Side-chain swaps in a nanobody against a Bacillales protein

The target was a beta-lactamase-related domain-containing protein from Bacillales, possibly a single domain of it.

Target sequence: MATCSTWMYKGISPSVFRALQQVGRRQGFAIPNTASGKFTISVVSMNVGFQYAWDTNAQTLLLQCDNKPMLLGCGTIKSFADKIIAESGGKPG

Starting nanobody, numbered sequentially along the chain: EVQLLESGGGEVQPGGSLRLSCAASGFTLSDYIMSWYRQAPGKQREWVSTIFDRGMTAYAESVKGRFTISRDNAKNTLYLQMSSLRAEDTAVYYCATISRNSTSWGSASGVQYWGQGTLVTVKP

This is the structural model for those sequences.
Amino acid sequence: MATCSTWMYKGISPSVFRALQQVGRRQGFAIPNTASGKFTISVVSMNVGFQYAWDTNAQTLLLQCDNKPMLLGCGTIKSFADKIIAESGGKPG
Amino acid sequence: EVQLLESGGGEVQPGGSLRLSCAASGFTLSDYIMSWYRQAPGKQREWVSTIFDRGMTAYAESVKGRFTISRDNAKNTLYLQMSSLRAEDTAVYYCATISRNSTSWGSASGVQYWGQGTLVTVKP
Repeated sequence: MATCSTWMYKGISPSVFRALQQVGRRQGFAIPNTASGKFTISVVSMNVGFQYAWDTNAQTLLLQCDNKPMLLGCGTIKSFADKIIAESGGKPG
Repeated sequence: EVQLLESGGGEVQPGGSLRLSCAASGFTLSDYIMSWYRQAPGKQREWVSTIFDRGMTAYAESVKGRFTISRDNAKNTLYLQMSSLRAEDTAVYYCATISRNSTSWGSASGVQYWGQGTLVTVKP
């Protein structure tokens, strides 16, 4: 199973977290309504799995891709995640 | 009775490496969120690293790329592998459990149990 480093994002207020969940619904995946959990994104027949832990007091979100196709690079996934976080109001750490 | 017993501290030259261990008893370490903290003389206790019950890891920015948190479930032991050590890493290092009810894994206020600490000294 291929994994990436854990990435930290800041400025993840309740409204930003809800915006991330809304992005998920538009893209066809569900981010659980919990401070930590897992979700999977399906892209062109490829599954990309994530774990997350949200520290609601510090407003930080940890994100780790823990399942990916071998040919899909961690840098590519991180760039996409950074963009979605920034568009939802968060900051890359 | 819950106990956390740190070991592996000592003196090291800048650029050197140490591996800290934290033997846990009275609970199953892999069921908990576990952290390392450190306290330099005259400073507040500072978060260093966390390993979550499912294995995700997080690091303070000051130690990213130099420190690695890990655990050995068979030995019920938490580790901190430290490399590229610097003078500012000099501190007493503490093993900690995070309360199961806490939503704050990077703050000392979320800690349920602390170890007694092990001293790491990086010579100037």

Every structure and every verdict on binding here came from computation, with nothing measured.

The first candidate carried A58D and Y59H in CDR2. Binder Ala58 had rested against target Leu62, while binder Tyr59 had no stable partner. The modelled interface deteriorated, and no reliable pose emerged. A carboxylate beside a leucine may have been costly to strip of water, although the histidine could also have contributed.

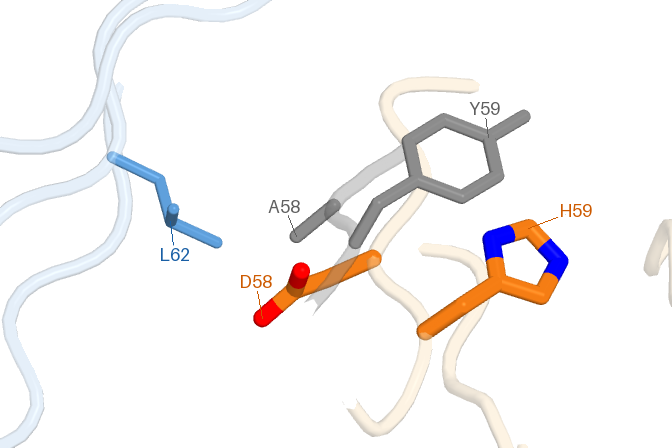
A58D and Y59H are shown with target Leu62, with old side chains in gray, new ones in orange and target residues in blue. Throughout, dashed lines are the polar contacts of just the one model drawn; the text goes by what most predictions agree on, which may be fewer bonds.

Next came T103S in CDR3, where the threonine had hydrogen-bonded to target Thr56. Predicted binding was about the same, so the parent sequence stayed. The serine bonded to Thr56 backbone to backbone, and binder Trp105 gained contact with target Ala53. The threonine's methyl group appeared dispensable.

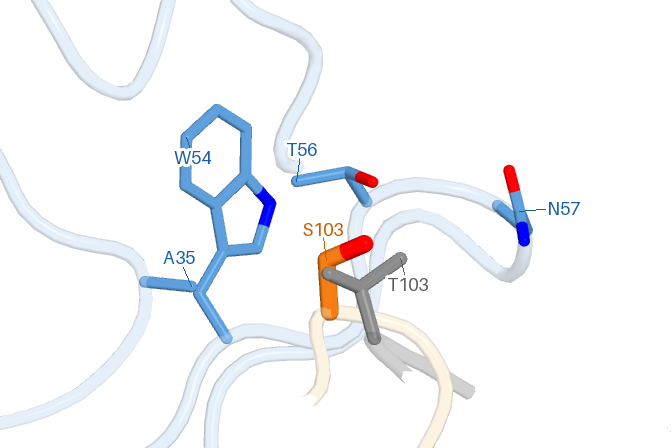
T103S is shown among target Ala35, Trp54, Thr56 and Asn57.

M56F, Y59D and S104N were tried together. Binder Met56 had nestled among target Thr6, Gln51, Tyr52, Ala53, Leu62 and Gln64, binder Ser104 had touched target Asn57, and binder Tyr59 lacked a lasting contact. This candidate was predicted to bind worse and could not be placed reliably. A rigid ring may have fitted poorly where flexible methionine had lain.

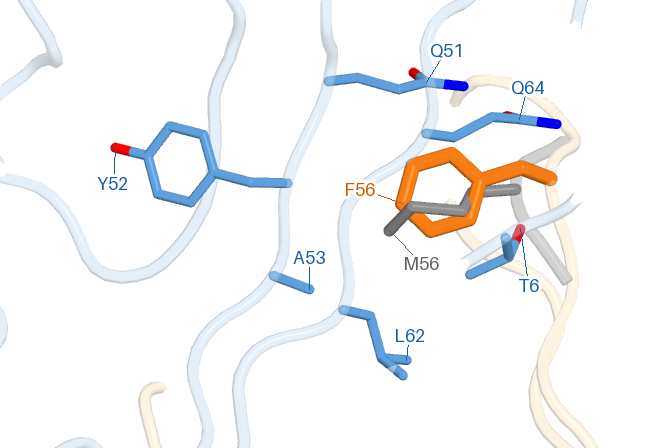
M56F is shown with target Thr6, Gln51, Tyr52, Ala53, Leu62 and Gln64.

Another candidate combined D53R, M56L and N101D. Of the binder residues replaced, only Met56, in its patch around target Leu62, had made steady contact. The set was expected to hurt. With no dependable pose, contacts could not explain why, and the two charge changes were as open to suspicion as the leucine.

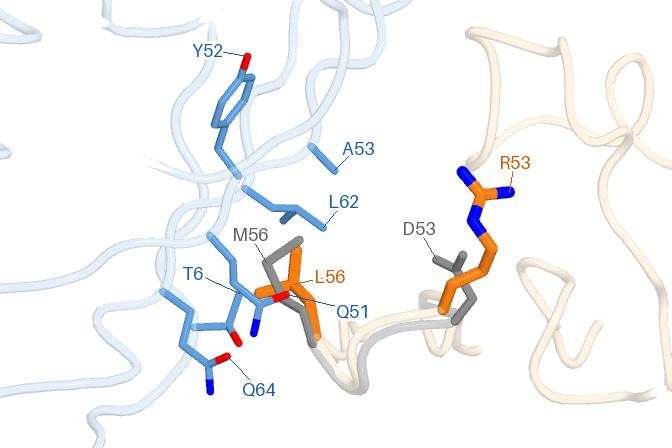
M56L and D53R are drawn with target Thr6, Gln51, Tyr52, Ala53, Leu62 and Gln64.

M56L, T103S and G106M followed, altering the same methionine, the threonine bonded to target Thr56, and a glycine that grazed target Asp55. The modelled interface improved, and this became the parent sequence. Binder Leu56 retained target Thr6, Tyr52, Leu62 and Gln64, while binder Ser103 lay against target Thr56 and shared a backbone hydrogen bond with it. Binder Met106 made a backbone hydrogen bond to target Asp55 and packed against Asp55, Ala58 and Thr60 of the target. Next door, binder Trp105 added target Ala53 and Trp54. Methionine plausibly covered surface that glycine could not reach, but the gain belonged to the three swaps together.

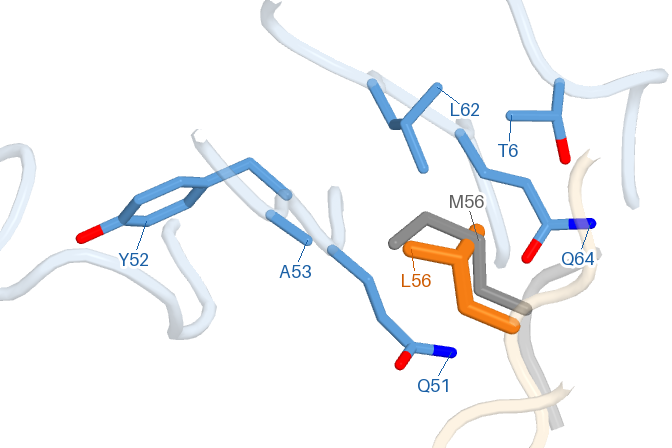
M56L appears beside target Thr6, Gln51, Tyr52, Ala53, Leu62 and Gln64.

The next swaps were I33T, R54G and G110S. Binder Arg54 had brushed target Ser36, Gly37 and Gln51, whereas binder Ile33 and Gly110 had no regular partners. The candidate was predicted to bind worse. The new glycine only skimmed Gln51, the other two positions stayed unengaged, and binder Ser104 gained packing against target Asn57. These contacts did not explain the decline.

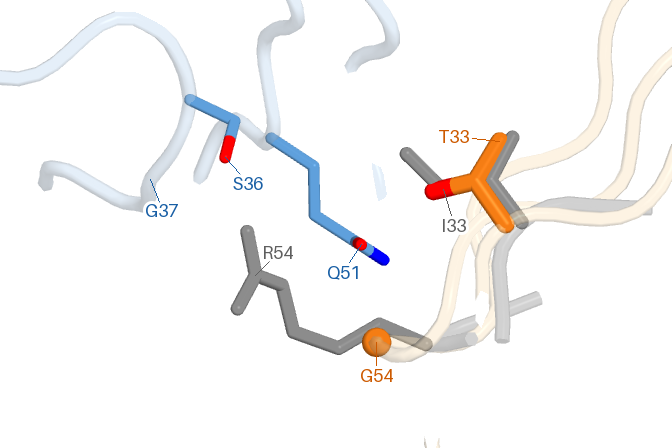
R54G and I33T are shown with target Ser36, Gly37 and Gln51.

I33T was then paired with F52T. Binder Ile33, in CDR1, had no steady contact, but binder Phe52 had leaned on target Ala53 and Leu62. The pair was expected to help, and both swaps were carried forward. Binder Thr52 hardly reached those two residues, and binder Arg54 now lay against target Gln51 and near the like-charged target Lys38. Binder Ser103 lost its backbone bond, and binder Trp105 lost target Ala53 and Trp54. Removing a bulky ring may have let the loops settle differently, but the contacts offered no clear explanation.

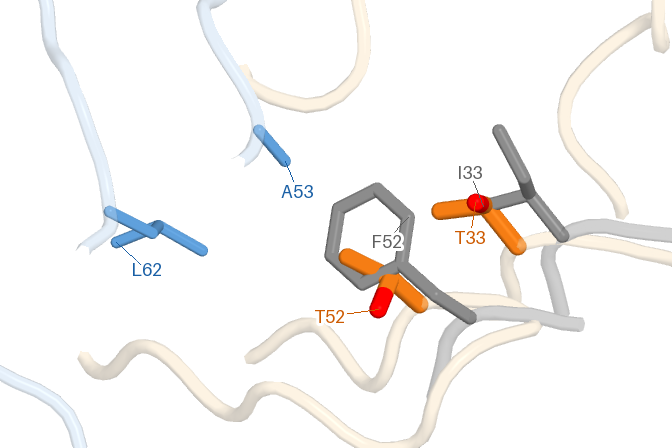
F52T and I33T appear with target Ala53 and Leu62.

A58V and M106V came next. Binder Ala58 had touched target Leu62, and binder Met106 had lain across target Ala58 and Thr60 with a backbone bond to target Asp55. The modelled interface deteriorated sharply. Binder Val106 kept the bond but no longer packed against Thr60. Binder Val58 still met Leu62, yet binder Trp105 lost that contact, and binder Leu56 and Thr57 lost their hold on target Thr6. Valine may have been too bulky at one site and too short at the other.

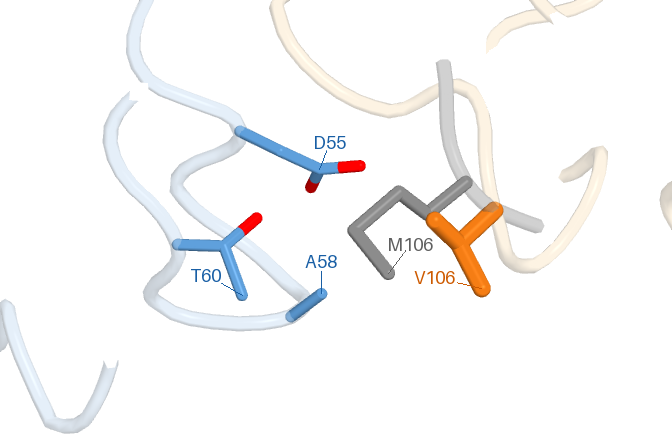
M106V is shown with target Asp55, Ala58 and Thr60.

L56I and M106F replaced the leucine lying against target Thr6, Gln51, Tyr52 and Leu62 and the methionine covering target Ala58 and Thr60. This candidate was predicted to bind far worse, with no trustworthy pose. Both swaps preserved hydrophobicity, which suggested that shape mattered: isoleucine branches nearer the backbone, and phenylalanine cannot flex like methionine.

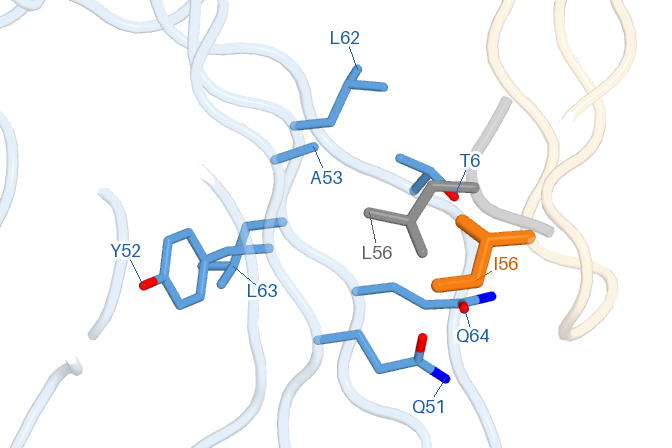
L56I is drawn among target Thr6, Gln51, Tyr52, Ala53, Leu62, Leu63 and Gln64.

T52V and A58M altered two binder residues near target Leu62: Ala58 had packed against it, and Thr52 had grazed both it and target Ala53. The swaps were expected to hurt badly, and the binding arrangement became uncertain. A long methionine may have crowded a space suited to alanine, though the valine was not tested separately.

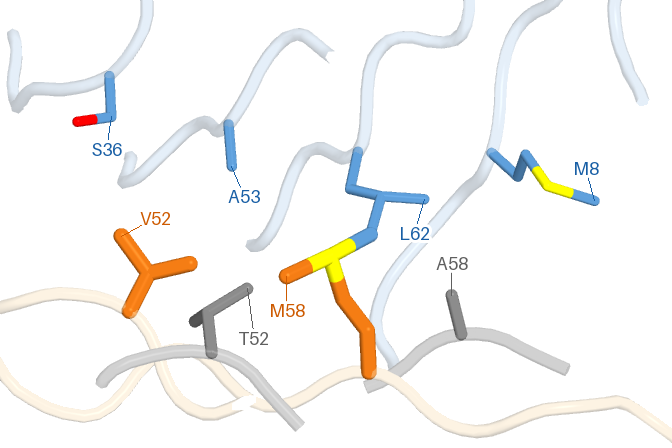
A58M and T52V are shown with target Met8, Ser36, Ala53 and Leu62.

Another candidate carried A58L, S104R and M106R. The alanine had met target Leu62, the serine had hydrogen-bonded to target Asn57, and the methionine had engaged target Asp55, Ala58 and Thr60. The modelled interface deteriorated greatly, leaving no credible pose. All three side chains grew, so crowding may have outweighed any attraction between arginine and Asp55.

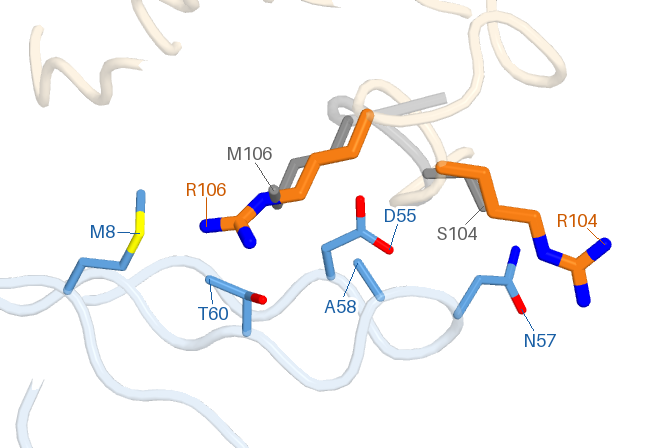
M106R and S104R are overlaid on the parent's pose beside target Met8, Asp55, Asn57, Ala58 and Thr60.

R54G was tested alone, removing an arginine that touched target Gln51 and the positively charged target Lys38. Predicted binding was essentially unchanged, and the parent sequence kept its arginine. The glycine made a backbone hydrogen bond to Gln51, while binder Thr57 lost its backbone bond to target Thr6. Relief from charge repulsion may have offset the lost contacts.

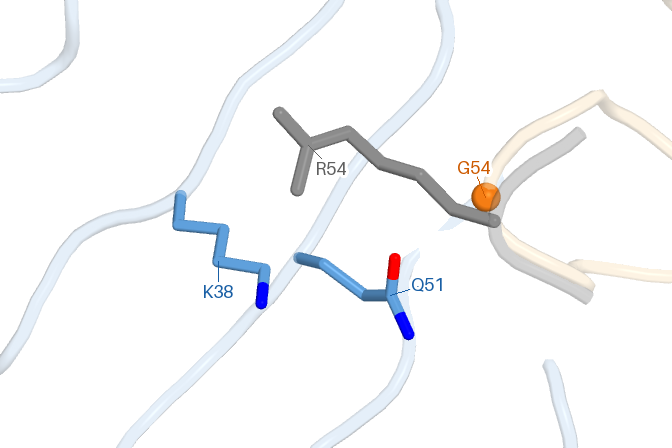
R54G appears with target Lys38 and Gln51.

T57S changed the binder threonine that made a backbone hydrogen bond to target Thr6. The swap was expected to hurt. Serine only brushed target Thr6 and Leu62, and binder Arg54 stopped packing against target Gln51. Threonine's branched side chain probably helped hold the backbone in position for the bond.

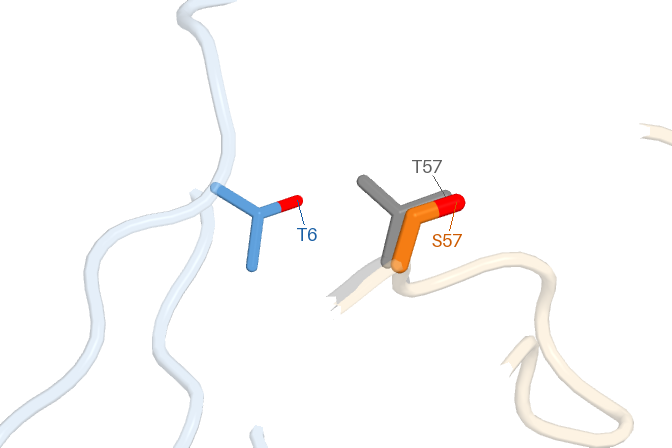
T57S is shown beside target Thr6.

M106W replaced the methionine bonded to target Asp55 and resting on target Ala58 and Thr60. The candidate was predicted to bind far worse and had no reliable pose. Because this swap came alone, it showed that the position itself was sensitive. The broad indole ring likely did not fit where a slender chain had.

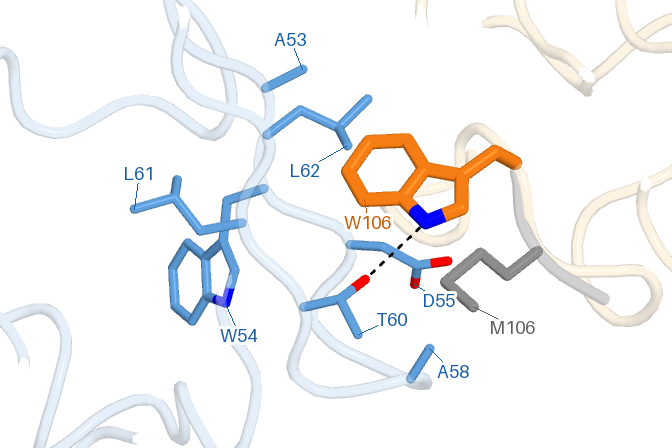
M106W is drawn with target Ala53, Trp54, Asp55, Ala58, Thr60, Leu61 and Leu62.

G110S changed a CDR3 glycine with no persistent target contact. The modelled interface improved, and the swap joined the parent sequence. The serine had no steady partner either, and binder Arg54 lost its packing against target Gln51, so contacts did not account for the gain. Serine may have restrained the loop, but any benefit seemed to depend on context, since the same swap had been part of an earlier unfavorable trio.

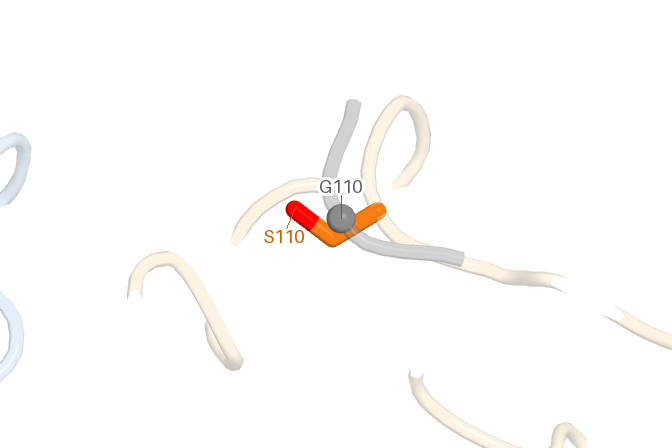
G110S is shown with no target residue near enough to draw.

L56F and S104Y were then combined. The leucine had contacted target Thr6, Gln51, Tyr52, Ala53, Leu62 and Gln64, and the serine had touched and hydrogen-bonded to target Asn57. Predicted binding was much worse, and the nanobody could not be placed with confidence. Either aromatic ring may have been too large for its site.

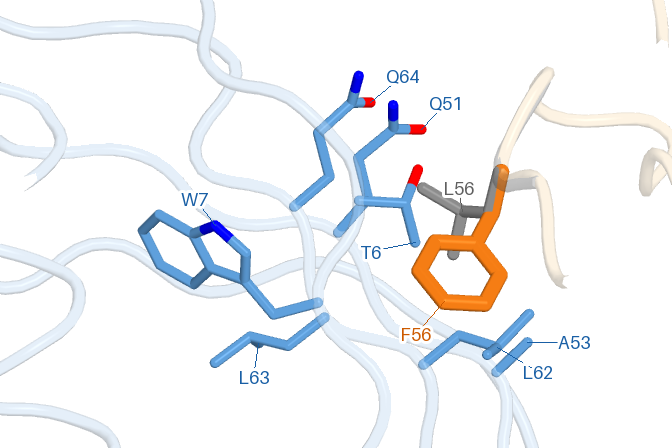
L56F is overlaid on the parent's pose among target Thr6, Trp7, Gln51, Ala53, Leu62, Leu63 and Gln64.

L56G, T57R and S103P came together. Binder Leu56 had filled the patch around target Leu62, binder Thr57 had hydrogen-bonded to target Thr6, and binder Ser103 had skimmed target Ala35, Trp54, Asp55 and Thr56. The modelled interface deteriorated severely, with no dependable pose. Lost packing, a bulky new charge and a constrained backbone were each plausible causes.

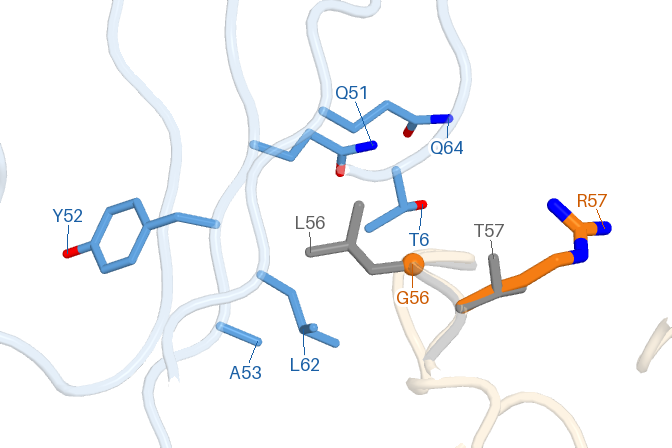
L56G and T57R are laid onto the parent's pose with target Thr6, Gln51, Tyr52, Ala53, Leu62 and Gln64.

R54Q, S104Y and W105H replaced the arginine beside target Lys38, the serine bonded to target Asn57, and the tryptophan that lay against target Asp55 and Leu62 with a backbone bond to Asp55. These swaps were expected to hurt greatly, and no convincing pose resulted. Histidine may have offered too little nonpolar surface, or tyrosine too much bulk.

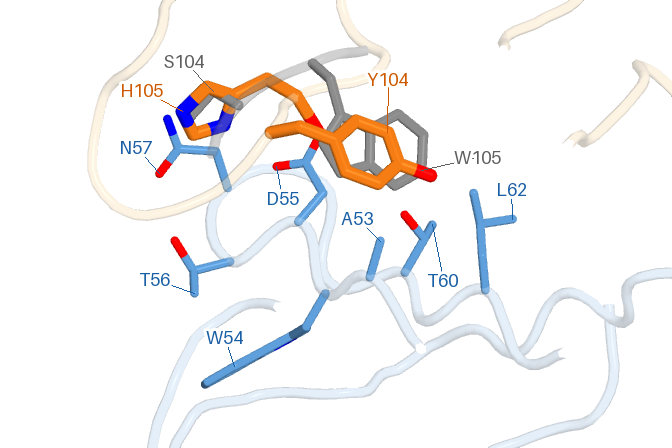
W105H and S104Y appear with target Ala53, Trp54, Asp55, Thr56, Asn57, Thr60 and Leu62.

The best design overall carried I33T, F52T, M56L, T103S, G106M and G110S. It was predicted to bind far better than the starting nanobody, with moderate confidence in the modelled interface.

Final sequence: EVQLLESGGGEVQPGGSLRLSCAASGFTLSDYTMSWYRQAPGKQREWVSTITDRGLTAYAESVKGRFTISRDNAKNTLYLQMSSLRAEDTAVYYCATISRNSSSWMSASSVQYWGQGTLVTVKP

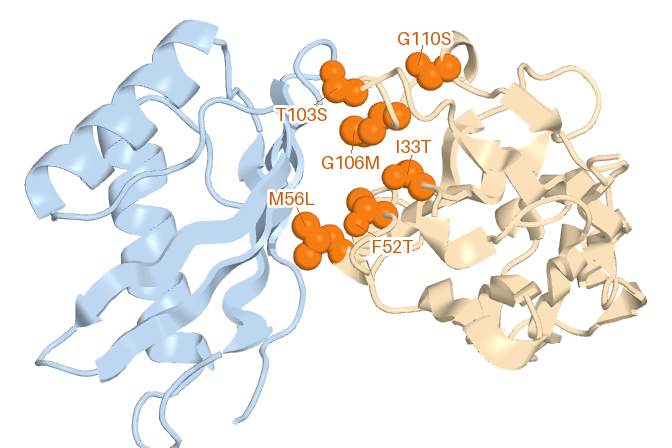
The whole final complex is shown with the target in pale blue, the binder in pale orange and the side chains that differ from the start as orange spheres.

The predictions favored a binder that covered the target's strand surface around Leu62 and hydrogen-bonded to target Thr6, Asp55 and Asn57. In the binder's CDR2, that meant aliphatic Leu56 for broad packing, branched Thr57 beside target Thr6, and small Ala58. In CDR3, it meant small, polar Ser104, large, aromatic Trp105 and slender, flexible Met106. Binder Ser110 was favored without any steady contact, while binder Arg54 appeared replaceable.

The clearest things for the binder to avoid, each tested alone, were serine at 57 and tryptophan at 106. Evidence from combined swaps also argued, less firmly, against phenylalanine, isoleucine or glycine at 56, larger or charged residues at 58, bulk at 104, histidine at 105, and valine, phenylalanine or arginine at 106. At these contact positions, the predictions favored a close match in shape over simply adding hydrophobic bulk.